# Shaping a minibinder against a trafficking protein particle subunit

Our target is a eukaryotic subunit of the trafficking protein particle complex, an assembly involved in membrane traffic within the cell. The site combines a largely hydrophobic helical face with the exposed edge of a neighbouring strand.

The target sequence: MLHSFHIFNRKGDLLFYKEWARAPRSAKAMADDHKLMFGFLFSLKQLVNKMAPRGSGGGLHACSTSTYKLHYFETASGLRFVLCTGLAAGDLRETLRRLYADIYVETLTKNPLHRLDEPITCKSFEQAVDAFFASLQQGQG

Our starting design, an 88-residue minibinder: GPKMSLRQFLTMLAQAVLDSPKAEPSLKAAARQLLAALKKIPDPRVEFPDDDGEIISLTNNPEKTTAKQNRFMRDRIRRLREALRAAQ

Folding the sequences together gives this model.
Amino acid sequence: MLHSFHIFNRKGDLLFYKEWARAPRSAKAMADDHKLMFGFLFSLKQLVNKMAPRGSGGGLHACSTSTYKLHYFETASGLRFVLCTGLAAGDLRETLRRLYADIYVETLTKNPLHRLDEPITCKSFEQAVDAFFASLQQGQG
Amino acid sequence: GPKMSLRQFLTMLAQAVLDSPKAEPSLKAAARQLLAALKKIPDPRVEFPDDDGEIISLTNNPEKTTAKQNRFMRDRIRRLREALRAAQ
């Protein structure tokens, strides 16, 4: 079950946000929990990056609590993709890599109107992301 | 030797940064943020790839820490300390 998806830049600015309805919790309570776990992820990643060769075995892959799992993918340029799911989700590393390579690069990096470090408002990106996640969820249904 | 929990591991990583005179202020700030967040998360679990790309899943129960997981954690602490000494 997909809960939410965030893209941050290296500075921690939110560039893109998508959420799916979750009846048991309010959006504010979920956002507060995510801020704690995002801070944990980002601080841990900085320490891990110090001890690892670039782009390799020192990576942080995922973290979880008793209620949800965060899947993390970071690009060489410092973009941070965070996907929040239920605990039953498997390994989504390749899924996030495909989202970056096939959607972000194709719709934003190749778009001359796209501005780095600003919130993403490109409709073709939004539509492609929606289709990407919808196809993942329809495989269950 | 004694088996580490995830909390002990992350605390040792953060403390290694804080004890280093050569660590940059931003890295020390990250170490402090990690410790503060760790206190608030009741049952964290973290997944790391090892050098071969296998997933090492770490939890707070030291009784369930395998020899491989313990070796991974000790090795990563050693690597961090070496990197901090080489920062100059």
């Amino acid at each position: 079950m997909l809960h939410s998806f965030h893209i941050f830049n290296r500075k921690g600015d939110l560039l893109f946000y998508k959420e799916w309805a979750r009846a048991p919790r309010s959006a504010k309570a979920m956002a507060d929990d995510h801020k704690l776990m995002f801070g944990f992820l980002f601080s841990l990643k900085q320490l891990v990056n110090k001890m690892a060769p670039r782009g390799s075995g020192g990576g942080l892959h995922a973290c979880s609590t008793s209620t949800y799992k965060l899947h993390y993918f970071e690009t060489a340029s410092g973009l941070r993709f965070v996907l929040c799911t239920g605990l039953a989700a498997g390994d989504l590393r390749e899924t996030l890599r495909r989202l970056y390579a096939d959607i972000y690069v194709e719709t934003l990096t190749k778009n001359p109107l796209h501005r780095l470090d600003e919130p993403i408002t490109c409709k073709s990106f939004e539509q492609a992301v929606d289709a990407f996640f919808a196809s993942l969820q329809q495989g269950q249904g | 030797g004694p088996k580490m929990s995830l909390r002990q591991f992350l605390t040792m990583l953060a403390q290694a940064v804080l004890d280093s005179p050569k660590a940059e202020p931003s890295l020390k700030a990250a170490a402090r943020q990690l410790l503060a967040a760790l206190k608030k998360i009741p049952d964290p679990r973290v997944e790391f790839p090892d050098d071969d790309g296998e997933i090492i899943s770490l939890t707070n129960n030291p009784e369930k820490t395998t020899a491989k997981q313990n070796r991974f954690m000790r090795d990563r602490i050693r690597r961090l300390r070496e990197a901090l000494r080489a920062a100059q």

Everything we will see, structures and binding outcomes alike, comes from computation rather than measurement.

The binder's three helices lie against the target's helical face, around F40, L44, L47, K50 and M51. Its first strand pairs with the target's backbone at H61, A62 and S64. Each step makes one mutation in the running best, initially this design, and is judged against it.

## Step 1: F48T

We begin with F48T, in the binder's first strand, and it brings a predicted loss. The phenylalanine rests against target L60, whereas threonine only grazes G59, L60 and H61. Next door, binder E47 loses its side-on contact with target H61 and A62. Threonine generally suits strands, but it is probably too small and polar to replace the ring here.

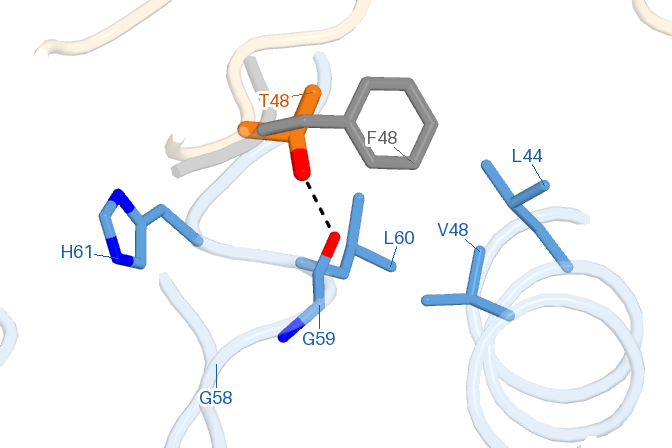
F48T beside target G59, L60 and H61, with the old side chain in gray, the new one in orange and target residues in blue. These views use one predicted model apiece and draw its polar contacts as dashes; the discussion ignores those that don't recur across predictions.

## Step 2: A37L

A37L, in the binder's second helix, scores about level with the running best. Alanine meets target F40, and leucine extends that contact to L36 and G39. There is apparently room for a larger side chain but no net reward, so alanine stays.

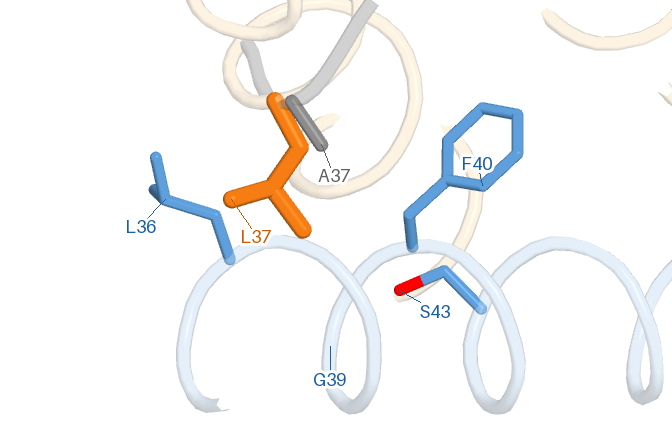
A37L with target L36, G39 and F40.

## Step 3: L34M

In the same helix, L34M makes no appreciable difference to the prediction. Methionine keeps leucine's contacts with target F40 and L44, reaches L47, and shows a backbone hydrogen bond to S43. Either greasy side chain seems to serve this patch, and we keep leucine.

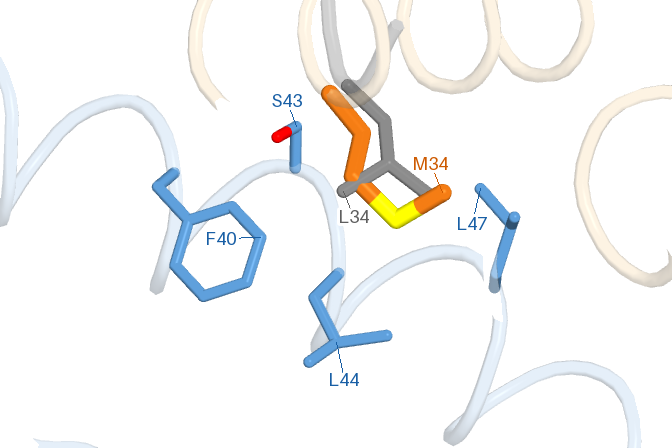
L34M among target F40, S43, L44 and L47.

## Step 4: L27E

Also in the second helix, L27E is expected neither to help nor to hurt. Leucine lies against target Q46, L47 and K50. Glutamate gives up Q46 and L47 but forms a salt bridge with K50. The charge pairing may simply offset the lost packing, and the mutation is not carried forward.

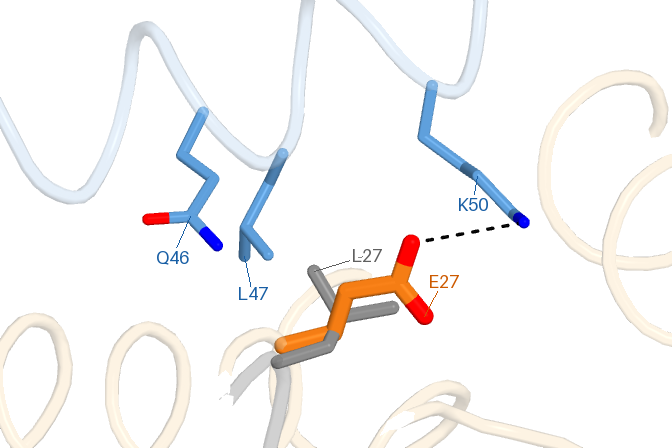
L27E near target Q46, L47 and K50.

## Step 5: L80K

Now to the binder's third helix, where L80K leaves predicted binding essentially unchanged. Leucine touches target K50 and M51, while lysine keeps only M51. Binder A83 and L84 also lose K50. That all this costs so little suggests these contacts are peripheral. Leucine remains.

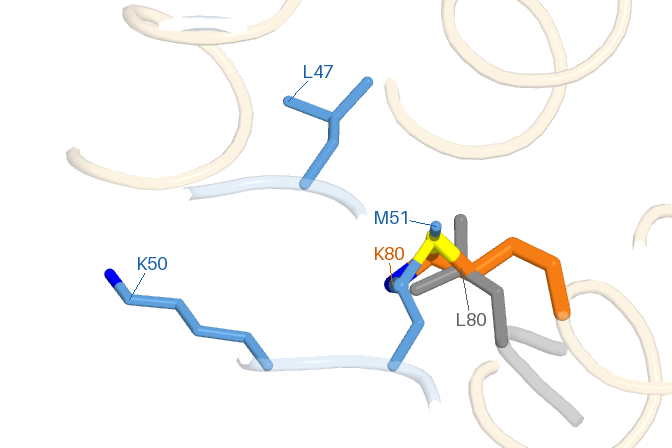
L80K with target L47, K50 and M51.

## Step 6: L38D

Back in the second helix, the calculation is indifferent to L38D. Both leucine and aspartate merely brush target F40. A negative charge is probably tolerated because this position sits outside the close-packed interface. The running best stands.

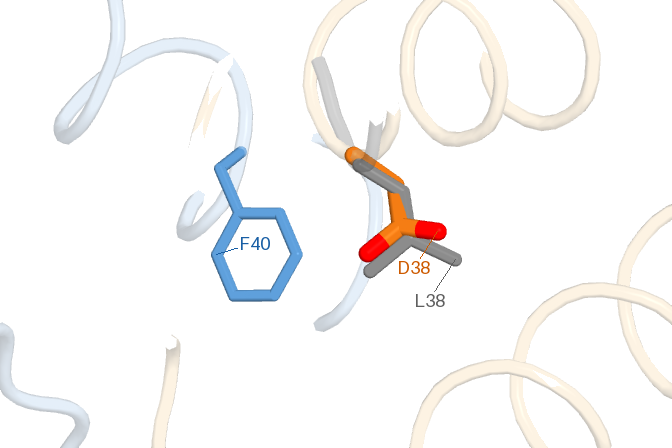
L38D and target F40.

## Step 7: A83T

A83T, in the third helix, also comes out roughly even in the prediction. Alanine lies against target K50, but threonine hardly reaches it, and binder L80 and L84 lose that lysine too. Once more, packing around K50 looks dispensable. We retain alanine.

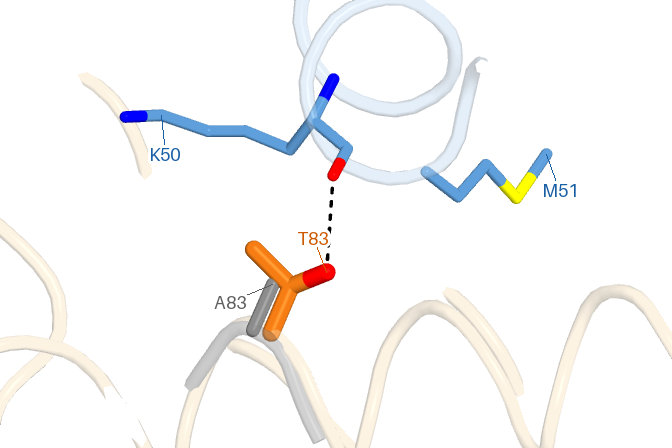
A83T beside target K50 and M51.

## Step 8: D43A

In the loop leading into the binder's first strand, D43A has a neutral predicted effect. Aspartate only skims target S64 and T65, and alanine does likewise, adding S66. The charge seems to contribute little, and the running best is unchanged.

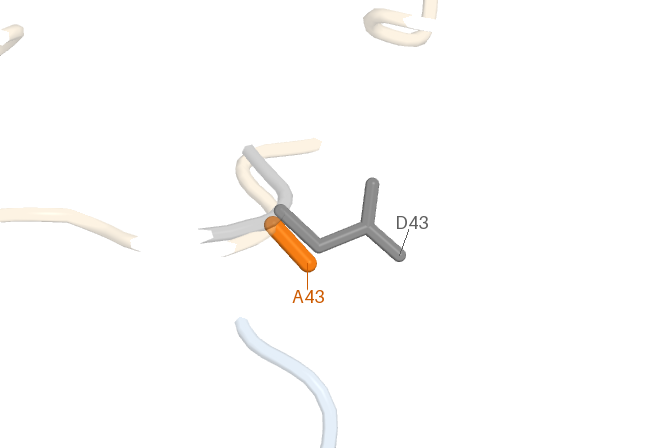
D43A, with no target residue close enough to be drawn.

## Step 9: P44L

One position along, P44L is predicted to bind more tightly. Proline has only a glancing contact with target S64, whereas leucine settles against target F40. Elsewhere, binder Q33 gains a hydrogen bond to target S43, binder D43 meets target S66, and the backbone of binder G53 bonds to target R93.

The likely benefit is extra hydrophobic cover for the F40 ring, though removing proline may also let the loop adjust. This design becomes the running best.

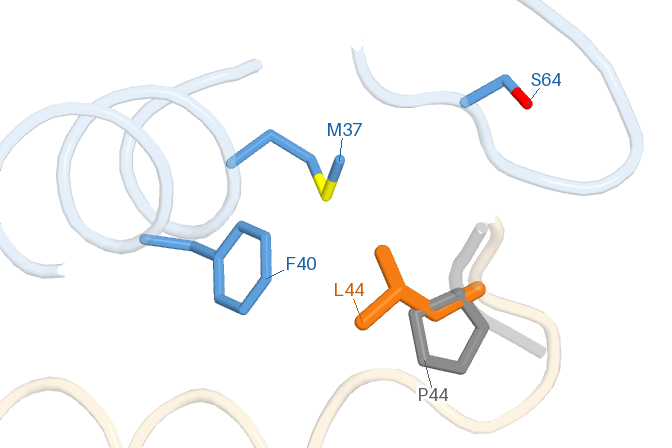
P44L with target M37, F40 and S64.

## Step 10: L80M

L80M, in the third helix, scores on a par with the new running best. Methionine keeps target K50 and M51 and adds L47, while binder L10 loses target L44 and binder G53 loses its bond to target R93. With leucine, lysine and methionine all faring similarly, position 80 appears permissive. We leave it as leucine.

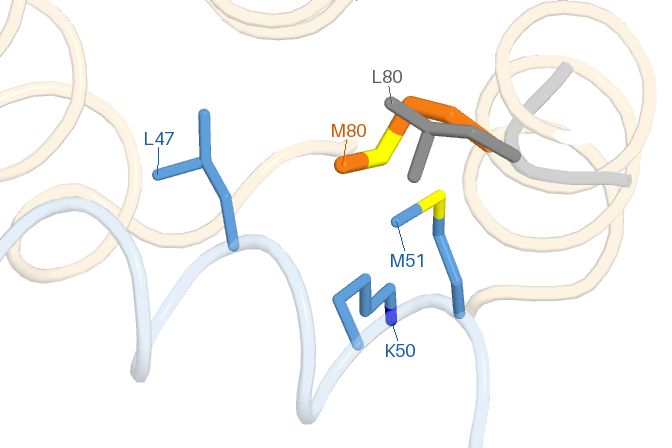
L80M against target L47, K50 and M51.

## Step 11: L44R

Returning to the binder's loop, L44R produces a large predicted loss. Arginine leaves target F40 and lies against M37 and C63 instead, and binder I41 loses target M37. Proline also missed F40, so the size of this drop may reflect the added cost of placing a charge among nonpolar side chains. Leucine stays.

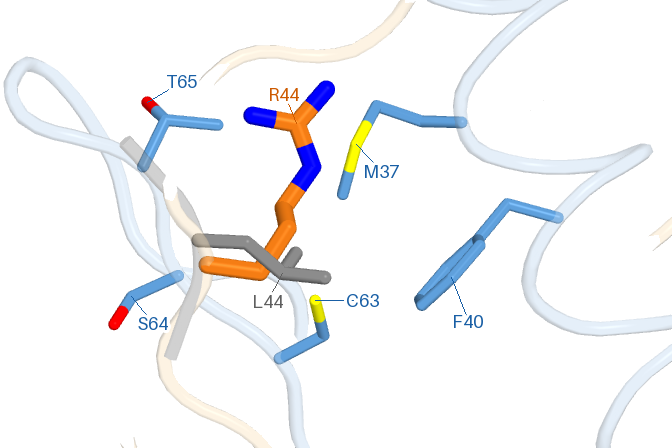
L44R near target M37, F40 and C63.

## Step 12: L10N

L10N, in the binder's first helix, is disfavored by the calculation. Leucine spans target F40 and L44, while asparagine reaches only F40. The L44 contact also vanished in step 10 without a penalty, so the trouble is more plausibly a polar amide in hydrophobic surroundings. We keep leucine.

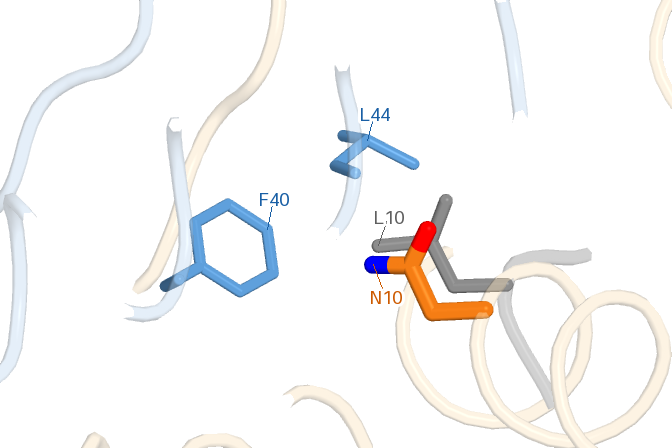
L10N facing target F40 and L44.

## Step 13: L34K

In the second helix, L34K is expected to hurt badly. Lysine keeps leucine's contacts with target F40 and L44 and adds L47, while binder Q33 loses its hydrogen bond to target S43.

Remember that methionine reached those same hydrophobic residues at no predicted cost. The difference is probably lysine's charge, which is expensive to bury without a partner. Touching the same residues does not make side chains equivalent, and leucine remains.

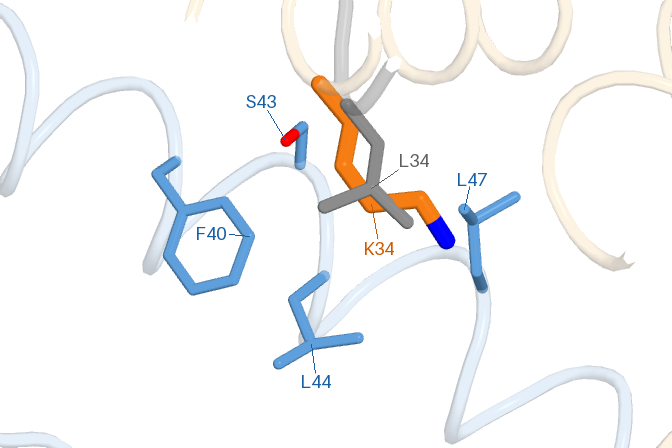
L34K among target F40, S43, L44 and L47.

## Step 14: P49E

With P49E, in the binder's first strand, we get a predicted gain. Proline simply rests against target G59. Glutamate contacts G57 and G58, makes a backbone hydrogen bond with G59, and forms a salt bridge with R93. Binder I55 also picks up target D91.

Proline has no backbone NH to donate, so replacing it may extend the strand pairing, while the acid complements the arginine. This mutation cannot separate those effects. It joins P44L in the running best.

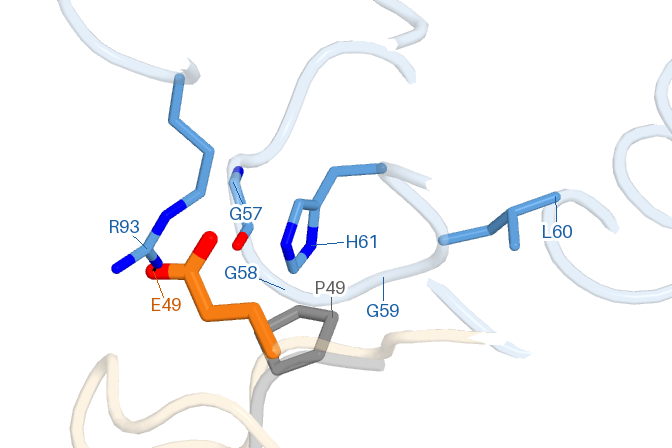
P49E with target G57, G58, G59 and R93.

## Step 15: R79N

R79N, in the third helix, barely moves the prediction. Neither arginine nor asparagine does more than graze target M51, so length and charge seem unimportant here. Arginine is retained.

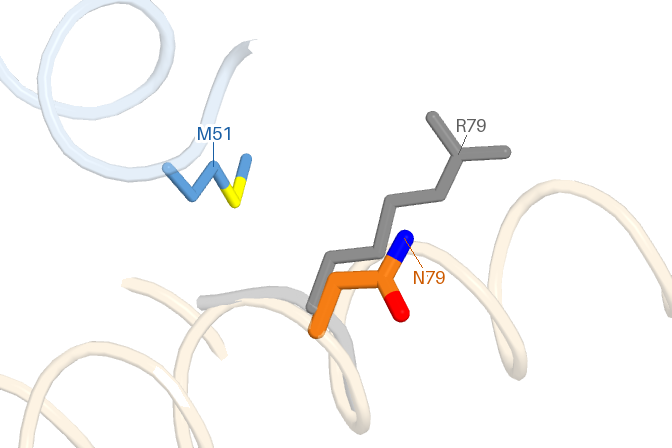
R79N and target M51.

## Step 16: V46F

V46F, in the first strand, scores far below the running best. Valine fits against target F40 and L44. Phenylalanine keeps both and adds L60 and C63, so the contacts alone do not explain the result. Perhaps the ring crowds the junction of the target's helix and strand, or valine's preference for strands matters. We stay with valine.

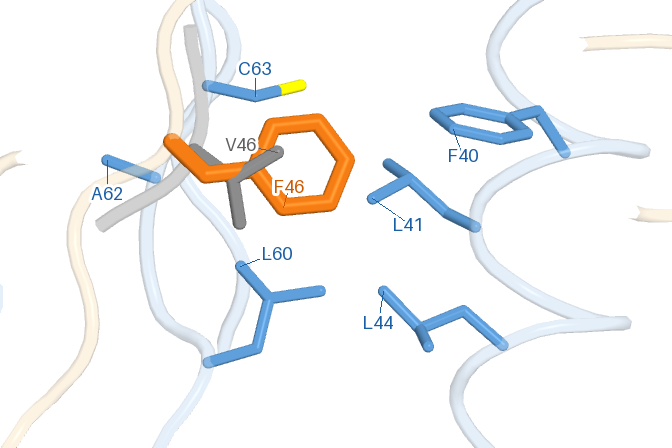
V46F surrounded by target F40, L44, L60 and C63.

## Step 17: E47S

At the next strand position, E47S is predicted to bind much more weakly. Glutamate pairs its backbone with target H61 and A62, hydrogen-bonds to H61, and forms a salt bridge with K69. Serine preserves the backbone pairing and adds a bond to the A62 backbone, but loses the side-chain bond to H61 and the salt bridge.

Farther along, binder E49 and G53 both let go of target R93. The long acidic side chain may therefore help position this whole region, and it stays.

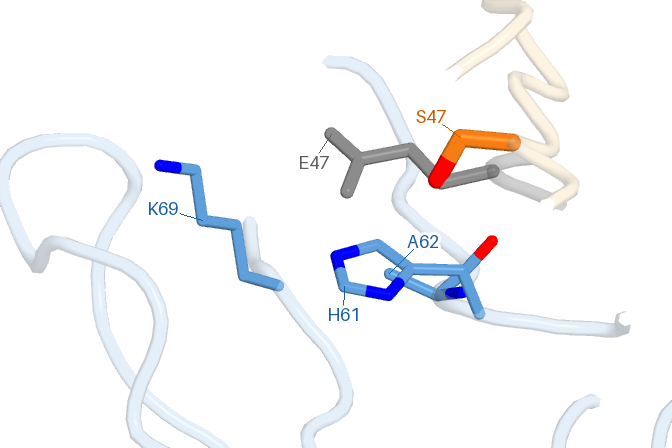
E47S with target H61, A62 and K69.

## Step 18: A87G

Near the binder's C terminus, A87G is a tie in the calculation. Alanine just skims target K50, and glycine has no lasting contact with the target. There seems to be little here to lose, and the mutation is not adopted.

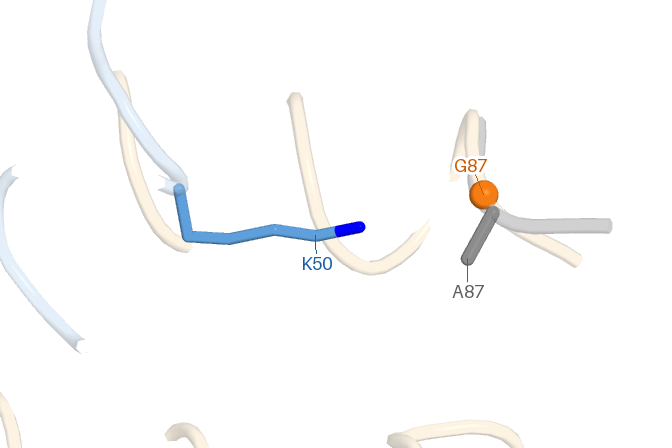
A87G and target K50.

## Step 19: Q33S

In the second helix, Q33S leaves the predicted outcome much as it was. Glutamine hydrogen-bonds to target S43, which the shorter serine scarcely reaches. This suggests that the bond, which appeared in step 9, was not the main source of that predicted gain. Glutamine remains.

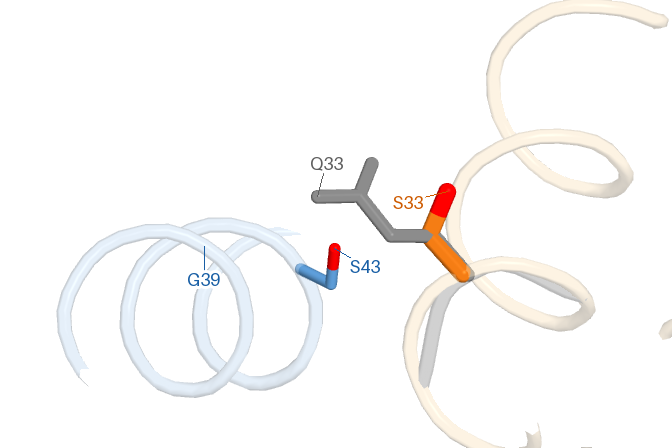
Q33S beside target G39 and S43.

## What this target wants from a binder

The best design overall is the one from step 14, carrying P44L and P49E. It scores far above the starting design, and its interface is predicted with confidence.

Its sequence: GPKMSLRQFLTMLAQAVLDSPKAEPSLKAAARQLLAALKKIPDLRVEFEDDDGEIISLTNNPEKTTAKQNRFMRDRIRRLREALRAAQ

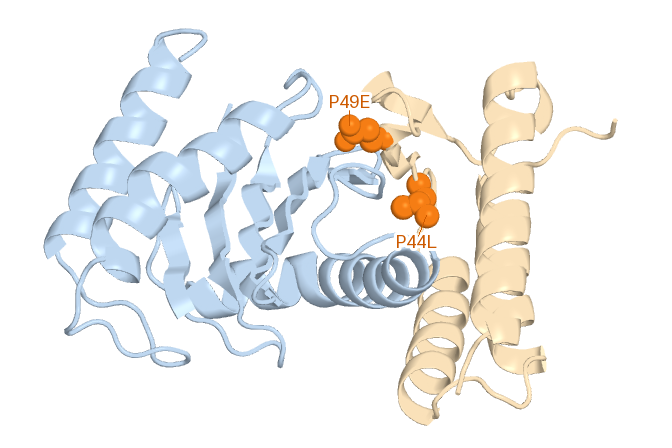
The whole final complex, with the target in pale blue, the binder in pale orange and the side chains changed by P44L and P49E as orange spheres.

First, the predictions favor nonpolar cover for target F40 and L44. On the binder, that means leucine at 10 and 44, leucine or methionine at 34, and a compact valine at 46. Beside them, binder position 48 does better with phenylalanine than threonine against target L60.

Second, they favor a strand paired along the target's edge, with acids placed to meet its basic residues: binder E47 for target K69, and binder E49 for target R93.

The margins look forgiving. Binder positions 27, 33, 37, 38, 43, 79, 80, 83 and 87 all accept the substitutions tried with little predicted change.

What the predictions disfavor is positive charge at binder 34 or 44, a polar amide at 10, a bulky ring at 46, and a short polar residue at 47 or 48. Proline is also the poorer choice against leucine at 44 and glutamate at 49. For this target, the calculation rewards matching each side chain's size and polarity to its surroundings more than simply adding contacts.